The target is a Knr4/Smi1-like domain-containing protein from Hymenobacter.

Target sequence: MRSLVKRNKMSQLLSFQKSLWKEEGIINPEKASEDDISNFNKTNNILMPYELNLYFKEINGTSGEYDNKFFCFYSINNFKNIEEKFKEWDDETSFKQLSLYMNNSKKYYVFADYQCHLIAYAVLIDENHSDKNNVIAICGDTYKEISPSFMEFLRMYIDDDEKIYLN

Starting minibinder: MSPAERVEAYLERKGPEALERALETVAVVLARNVRALQGLDPDPDRDPDDLSEEAIEAAIDRLGPRTAAFIRYVRARR

The predicted pose of the binder on its target:
Amino acid sequence: MRSLVKRNKMSQLLSFQKSLWKEEGIINPEKASEDDISNFNKTNNILMPYELNLYFKEINGTSGEYDNKFFCFYSINNFKNIEEKFKEWDDETSFKQLSLYMNNSKKYYVFADYQCHLIAYAVLIDENHSDKNNVIAICGDTYKEISPSFMEFLRMYIDDDEKIYLN
Amino acid sequence: MSPAERVEAYLERKGPEALERALETVAVVLARNVRALQGLDPDPDRDPDDLSEEAIEAAIDRLGPRTAAFIRYVRARR
């Protein structure tokens, strides 16, 4: 029962947010296929959590566009761990600092950013379908855990919860 | 279009509320990174300390070039 209620809540949040992005004129990219998910899992030696699986299959990001809240959400093709993303951003110094203090830094995957990388958001994914998929906000050489899951982060984002801005 | 140019276009389109929001976020980012440079917990126990311009510049200099450019752009519009 708890799992079914959680899946219904995730579907409701995604449906609501998708309609808002449509009203803003954001064209979502081509949805991720089962093969896209399988290839991601194999390449990264992880099992995609249900909440992210559904997000990639139903929305798959904002097509590299920043929305009316100044957020950009990533497609599965741009969903990479902190090390890969910070290298892509030419910001390897910040990753090196984070990796000194953050256990599992390479198991955090960046799914969104706010204000052109000023704050980046990453979710912990491991290979065991753990219920512990916490979300961190990364700003410069610092980070903070702000949510226990991607679903709760999405709710906070929809509700404009000040915690996602590190307030 | 670069991230900084995209930010500029967004702020110009949305007006002073968007700039105020960006300034608030920049202040949070700077305070956290200055405290980290000083060996302090990035989350202060109390109201944020006043930040010297010297401490702010040191923190900006450690950030990636795109983030630093964004912060400088926004702060120039204070």
């Amino acid at each position: 029962m708890r799992s079914l209620v959680k899946r219904n809540k995730m579907s409701q949040l995604l449906s609501f947010q998708k309609s808002l992005w449509k009203e803003e004129g954001i064209i979502n990219p081509e949805k991720a296929s089962e093969d896209d998910i399988s290839n991601f899992n194999k390449t990264n030696n992880i099992l995609m959590p249900y909440e992210l699986n559904l997000y990639f299959k139903e929305i798959n990001g904002t097509s590299g566009e920043y929305d009316n809240k100044f957020f950009c959400f990533y497609s599965i093709n741009n969903f990479k761990n902190i090390e890969e993303k910070f290298k892509e951003w030419d910001d390897e110094t910040s990753f090196k600092q984070l990796s000194l203090y953050m256990n599992n830094s390479k198991k955090y995957y960046v799914f969104a950013d706010y204000q052109c990388h000023l704050i980046a958001y990453a979710v912990l994914i491991d290979e065991n379908h753990s219920d512990k998929n916490n979300v961190i906000a990364i700003c410069g050489d610092t980070y903070k855990e702000i949510s226990p899951s991607f679903m709760e982060f999405l709710r906070m984002y929809i509700d404009d919860d000040e915690k996602i801005y590190l307030n | 279009m670069s991230p900084a140019e995209r930010v500029e276009a967004y702020l110009e389109r949305k007006g002073p509320e968007a700039l105020e929001r960006a300034l608030e976020t920049v202040a949070v980012v700077l305070a956290r990174n200055v405290r980290a440079l000083q060996g302090l917990d990035p989350d202060p126990d109390r109201d944020p300390d006043d930040l010297s311009e010297e401490a702010i510049e040191a923190a900006i200099d450690r950030l990636g070039p795109r983030t630093a450019a964004f912060i400088r752009y926004v702060r120039a519009r204070r």

Every structure and binding outcome here is a computer prediction, not a measurement.

## Step 1: Alanine to glutamine

What does p.Ala36Gln do in the binder's second helix, where alanine only grazes the target's Thr142?

Predicted affinity rises, and this becomes the parent sequence. Glutamine rests against the target's Tyr101 and Thr142 and hydrogen-bonds to the backbone of Asp141. Its length probably lets it cover surface that alanine cannot reach.

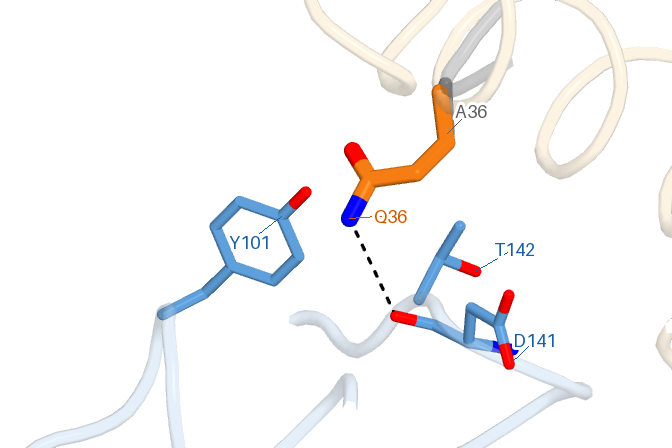
p.Ala36Gln beside Tyr101, Asp141 and Thr142, with the old side chain gray, the new one orange and target residues blue. Here and below, any dashes link polar atoms that lie close in one sampled model; a bond that most other predictions lack is treated as absent in the text.

## Step 2: Phenylalanine to tryptophan

The binder's Phe70, in helix 4, lies against the target's Gln115, Cys116 and Leu118. How does p.Phe70Trp compare?

It underperforms in silico. Tryptophan hydrogen-bonds to Gln115 and meets the target's own Phe70, but leaves Cys116 and Leu118. The larger ring may be an awkward fit.

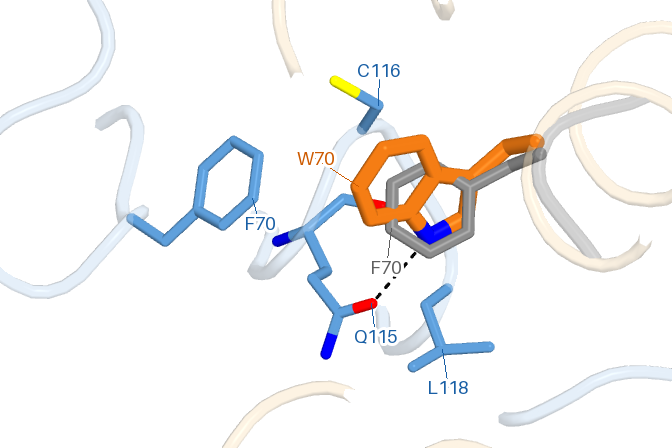
p.Phe70Trp with the target's Phe70, Gln115, Cys116 and Leu118.

## Step 3: Arginine to asparagine

What follows from p.Arg32Asn in helix 2? The binder's arginine touches the target's Cys139 and Thr142, hydrogen-bonding to Thr142 and the Tyr143 backbone.

Predicted affinity falls sharply. Asparagine makes no lasting contact, the binder shifts, and its Asn33 loses a hydrogen bond to the target's Cys139 backbone. Asparagine is probably too short to replace arginine as an anchor.

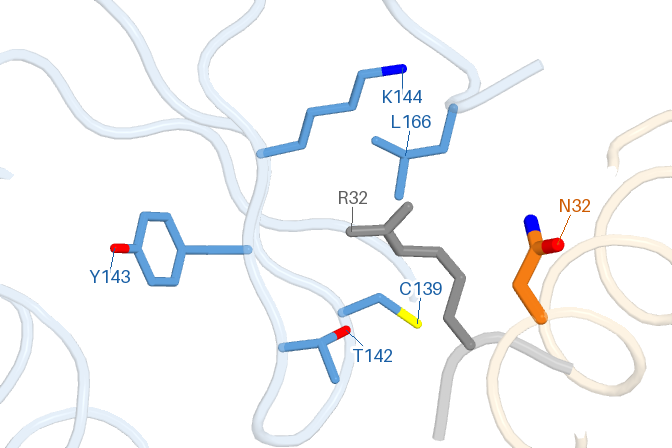
p.Arg32Asn near the target's Cys139, Thr142 and Tyr143.

## Step 4: Valine to tyrosine

The binder's Val26, also in helix 2, sits against the target's Leu118. What happens with p.Val26Tyr?

The variant underperforms in silico. The binder adopts a different pose, with tyrosine against the target's Phe70, suggesting that the original arrangement lacks room for the ring.

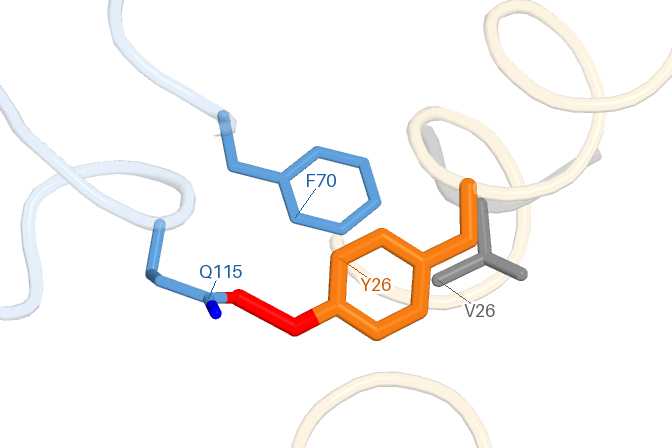
p.Val26Tyr near the target's Phe70 and Gln115, with the old binder overlaid on the new pose.

## Step 5: Glutamine to arginine

How does p.Gln36Arg fare, replacing the binder glutamine that contacts the target's Tyr101, Thr142 and Asp141 backbone?

Predicted affinity holds steady, and glutamine stays. Arginine still lies against Tyr101 and Thr142 but drops the backbone hydrogen bond, so the packing may matter more than that bond.

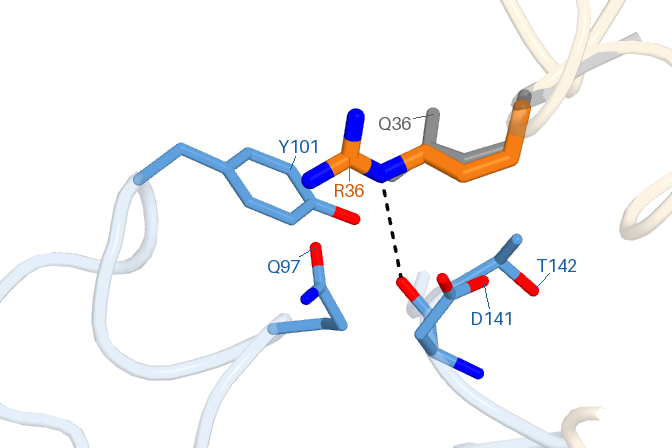
p.Gln36Arg among the target's Gln97, Tyr101, Asp141 and Thr142.

## Step 6: Arginine to leucine

Near the start of helix 4, the binder's Arg66 leans on the target's His117. What does p.Arg66Leu change?

Predicted affinity rises substantially, and the substitution joins Gln36 in the parent sequence. Leucine contacts both Cys116 and His117 on the target. The binder's neighboring Thr67 gains a hydrogen bond to the His117 backbone, and its Leu11 reaches the target's Phe70, though a few contacts elsewhere disappear. A compact nonpolar side chain likely settles here more easily than a flexible, charged one that is costly to bury.

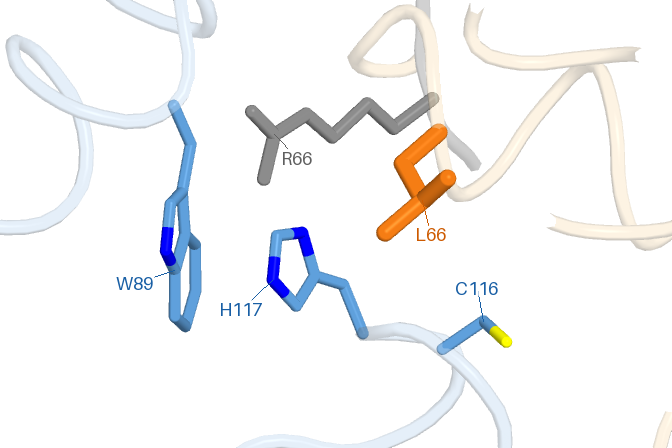
p.Arg66Leu with the target's Trp89, Cys116 and His117.

## Step 7: Arginine to glutamine

In the new parent sequence, Arg32 touches the target's Cys139 and hydrogen-bonds to the Tyr143 backbone. What is the effect of p.Arg32Gln?

Predicted affinity falls. Glutamine trades those contacts for a hydrogen bond to the target's Thr142, and the salt bridge between binder Asp43 and target Lys144 goes too. Like asparagine, it seems to lack arginine's reach, though the lost charge could also matter.

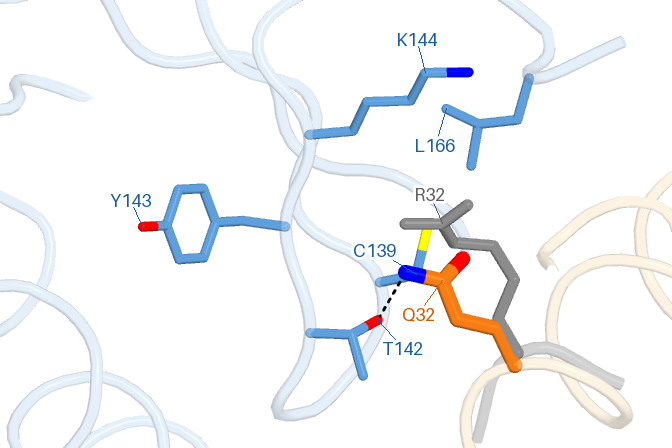
p.Arg32Gln near the target's Cys139, Thr142, Tyr143 and Lys144.

## Step 8: Glutamate to arginine

The binder's Glu24, in helix 2, has no consistent partner on the target. What comes of reversing its charge with p.Glu24Arg?

The variant performs on a par with the parent sequence in silico and is not kept. Arginine reaches the target's Asn167, and binder Arg21 forms a salt bridge with target Asp160. These contacts may be too exposed to water to add much.

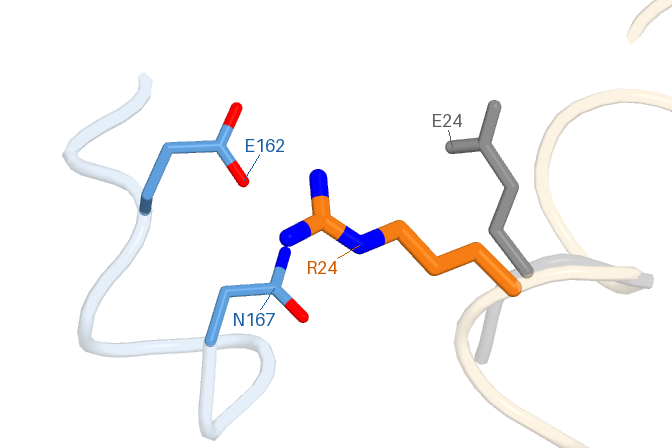
p.Glu24Arg near the target's Glu162 and Asn167.

## Step 9: Valine to isoleucine

What about p.Val28Ile in helix 2, where the binder's valine meets the target's Leu166?

Predicted affinity is essentially unchanged, so valine remains. Isoleucine meets the same leucine, and its extra carbon finds no new partner.

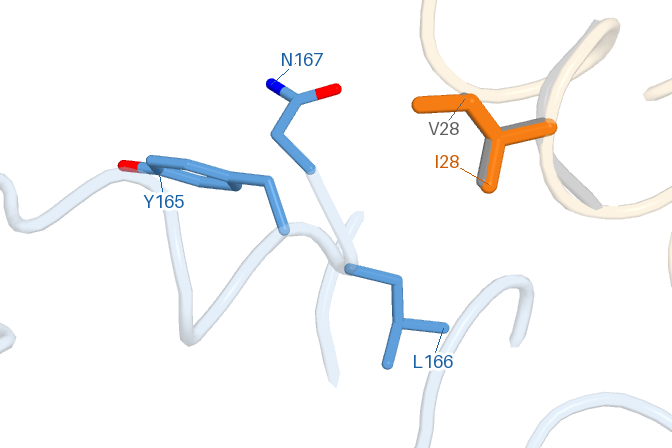
p.Val28Ile beside the target's Tyr165, Leu166 and Asn167.

## Step 10: Threonine to leucine

In helix 4, the binder's Thr67 hydrogen-bonds to the target's His117 backbone and nestles against Leu118. Where does p.Thr67Leu lead?

It underperforms by a wide margin in silico. No reliable bound arrangement emerges, so the new contacts are unknown. Leucine may be too bulky this close to the target's backbone.

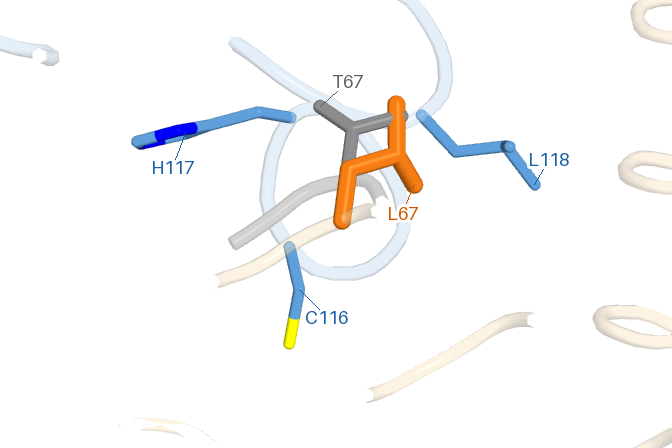
p.Thr67Leu overlaid on the earlier pose, by the target's Cys116, His117 and Leu118.

## Step 11: Threonine to alanine

And what does p.Thr67Ala do to the same binder threonine, with its links to the target's His117 and Leu118?

Predicted affinity stays level, and the parent sequence keeps threonine. Alanine touches both target residues without the hydrogen bond. That bond therefore looks dispensable, pointing to size as leucine's problem.

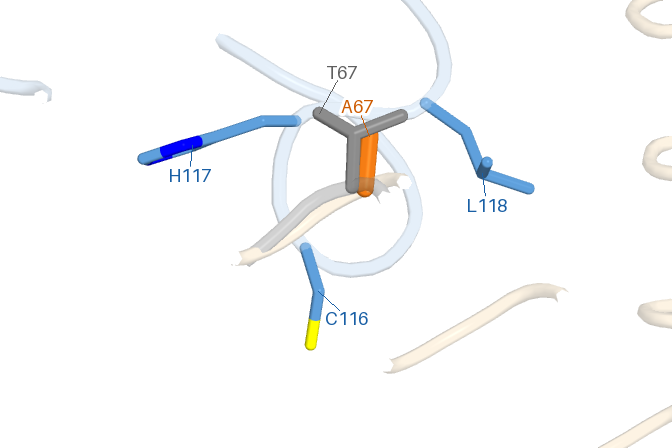
p.Thr67Ala by the target's Cys116, His117 and Leu118.

## Step 12: Aspartate to phenylalanine

The binder's Asp45 sits in a loop with no regular target contact. Does p.Asp45Phe make a difference?

Predicted affinity hardly moves, and the substitution is set aside. Phenylalanine finds no partner either, so this position appears to lie outside the interface, although some helix 1 contacts rearrange around the target's Phe70.

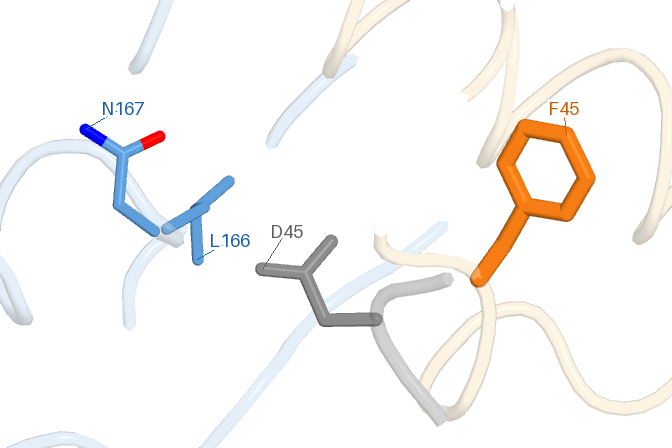
p.Asp45Phe with the target's Leu166 and Asn167.

## Step 13: Glutamine to glutamate

How does p.Gln36Glu play out, putting a negative charge where the binder meets the target's Tyr101, Thr142 and Asp141 backbone?

It matches the parent sequence in silico without replacing it. Glutamate still lies against Tyr101 and Thr142, and hydrogen-bonds to Tyr101 instead of Asp141. With neutral, positive and negative residues performing alike, length seems more important than charge.

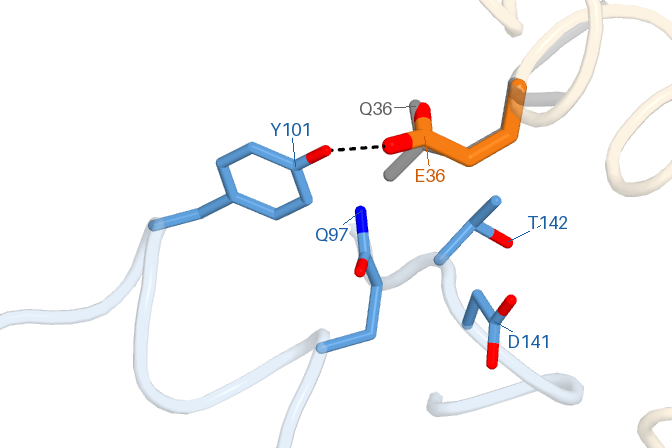
p.Gln36Glu among the target's Gln97, Tyr101, Asp141 and Thr142.

## Step 14: Isoleucine to valine

The binder's Ile71, in helix 4, presses on the target's Leu118. What does shortening it with p.Ile71Val do?

Predicted affinity remains much the same, and isoleucine is retained. Valine only brushes Leu118, perhaps at little cost because other binder residues also cover it.

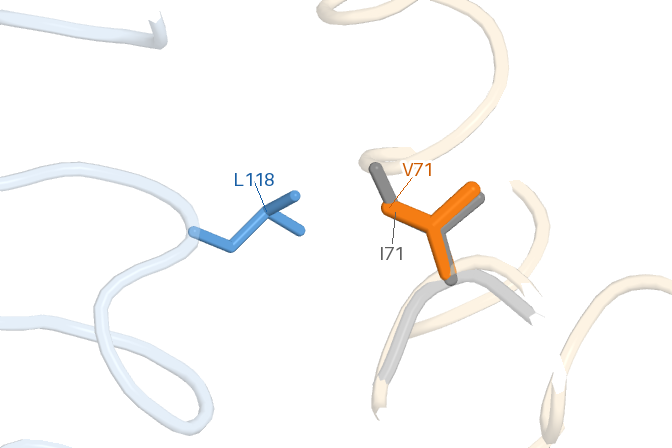
p.Ile71Val next to the target's Leu118.

## Step 15: Tryptophan at 70, with Leu66

With Leu66 in place, the binder's Phe70 touches the target's Phe70, Gln115, Cys116 and Leu118. How does p.Phe70Trp fare in this setting?

Predicted affinity falls again. This time tryptophan keeps all those partners and hydrogen-bonds to Gln115, while binder Leu11 loses touch with the target's Phe70. The ring's own contacts do not explain the drop, but its bulk may disturb nearby packing.

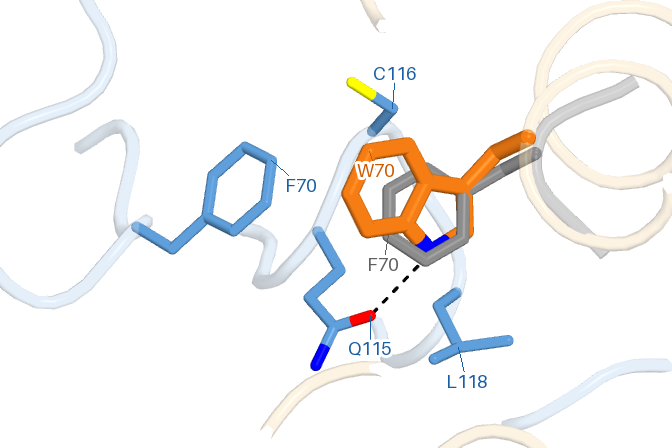
p.Phe70Trp in the Leu66 binder, with the target's Phe70, Gln115, Cys116 and Leu118.

## Step 16: Arginine at 36, with Leu66

The binder's Gln36 still contacts the target's Tyr101, Thr142 and Asp141 backbone. What does p.Gln36Arg do alongside Leu66?

The variant and the parent sequence come out about even in silico, so glutamine stays. Arginine lies against Tyr101, Asp141 and Thr142 and hydrogen-bonds to the target's Gln97 backbone. Again, the choice of hydrogen bond partner seems unimportant.

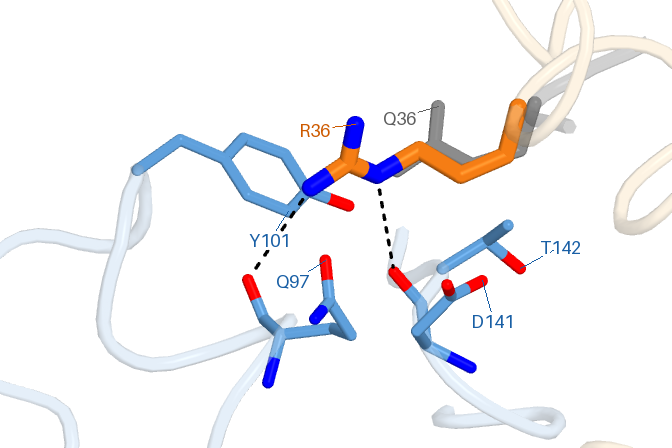
p.Gln36Arg in the Leu66 binder, with the target's Gln97, Tyr101, Asp141 and Thr142.

## Step 17: Lysine to aspartate

In helix 1, the binder's Lys14 lies along the target's Phe70 and hydrogen-bonds to the Asp67 backbone. What results from p.Lys14Asp?

This variant underperforms in silico. Aspartate loses the bond and scarcely reaches Phe70, and new hydrogen bonds from the binder's Tyr10 and Arg13 do not compensate. A short, negative side chain probably suits neither the aromatic ring nor a loop containing the target's Glu65 and Asp67.

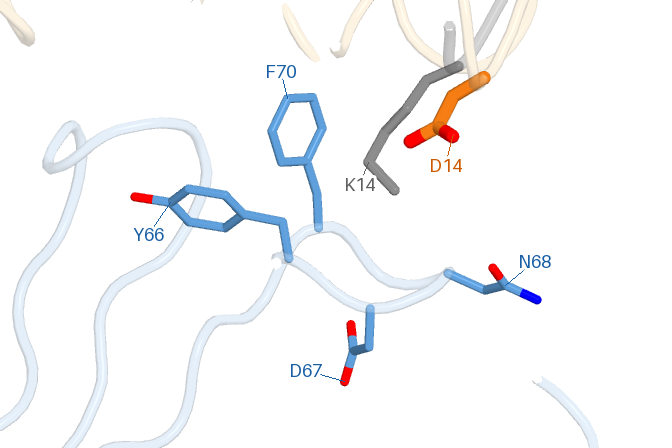
p.Lys14Asp near the target's Tyr66, Asp67, Asn68 and Phe70.

## What the predictions favor

The best design is p.Ala36Gln/p.Arg66Leu, which far outperforms the starting binder in silico and has a confidently modeled interface.

Final sequence: MSPAERVEAYLERKGPEALERALETVAVVLARNVRQLQGLDPDPDRDPDDLSEEAIEAAIDRLGPLTAAFIRYVRARR

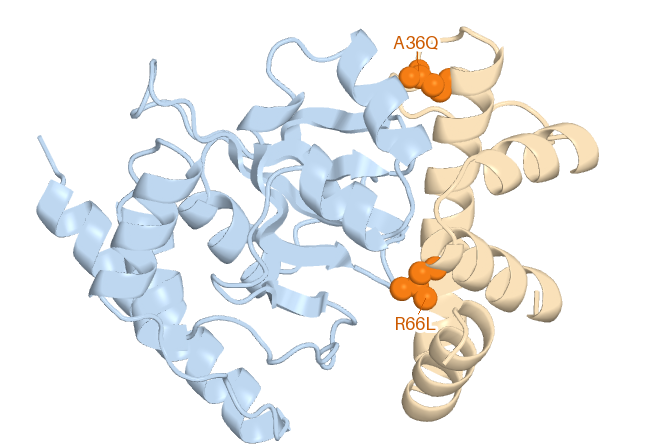
The final complex, with the target pale blue, the binder pale orange and the substituted side chains as orange spheres.

The predictions favor close nonpolar packing around the target's Cys116, His117 and Leu118. On the binder, that means leucine at 66, a small residue such as threonine or alanine at 67, phenylalanine at 70 and valine at 26. Extra bulk at 26, 67 or 70 is best avoided.

Elsewhere, they favor reach. The binder's Arg32 extends to the target's Cys139 and Tyr143 backbone, and its Lys14 to the target's Phe70 and Asp67 backbone. The shorter replacements tried at both positions lower predicted affinity. Binder position 36 benefits from a side chain long enough to meet the target's Tyr101 and Thr142, whether glutamine, glutamate or arginine. Binder positions 24, 28, 45 and 71 tolerate the substitutions tried but gain nothing from them.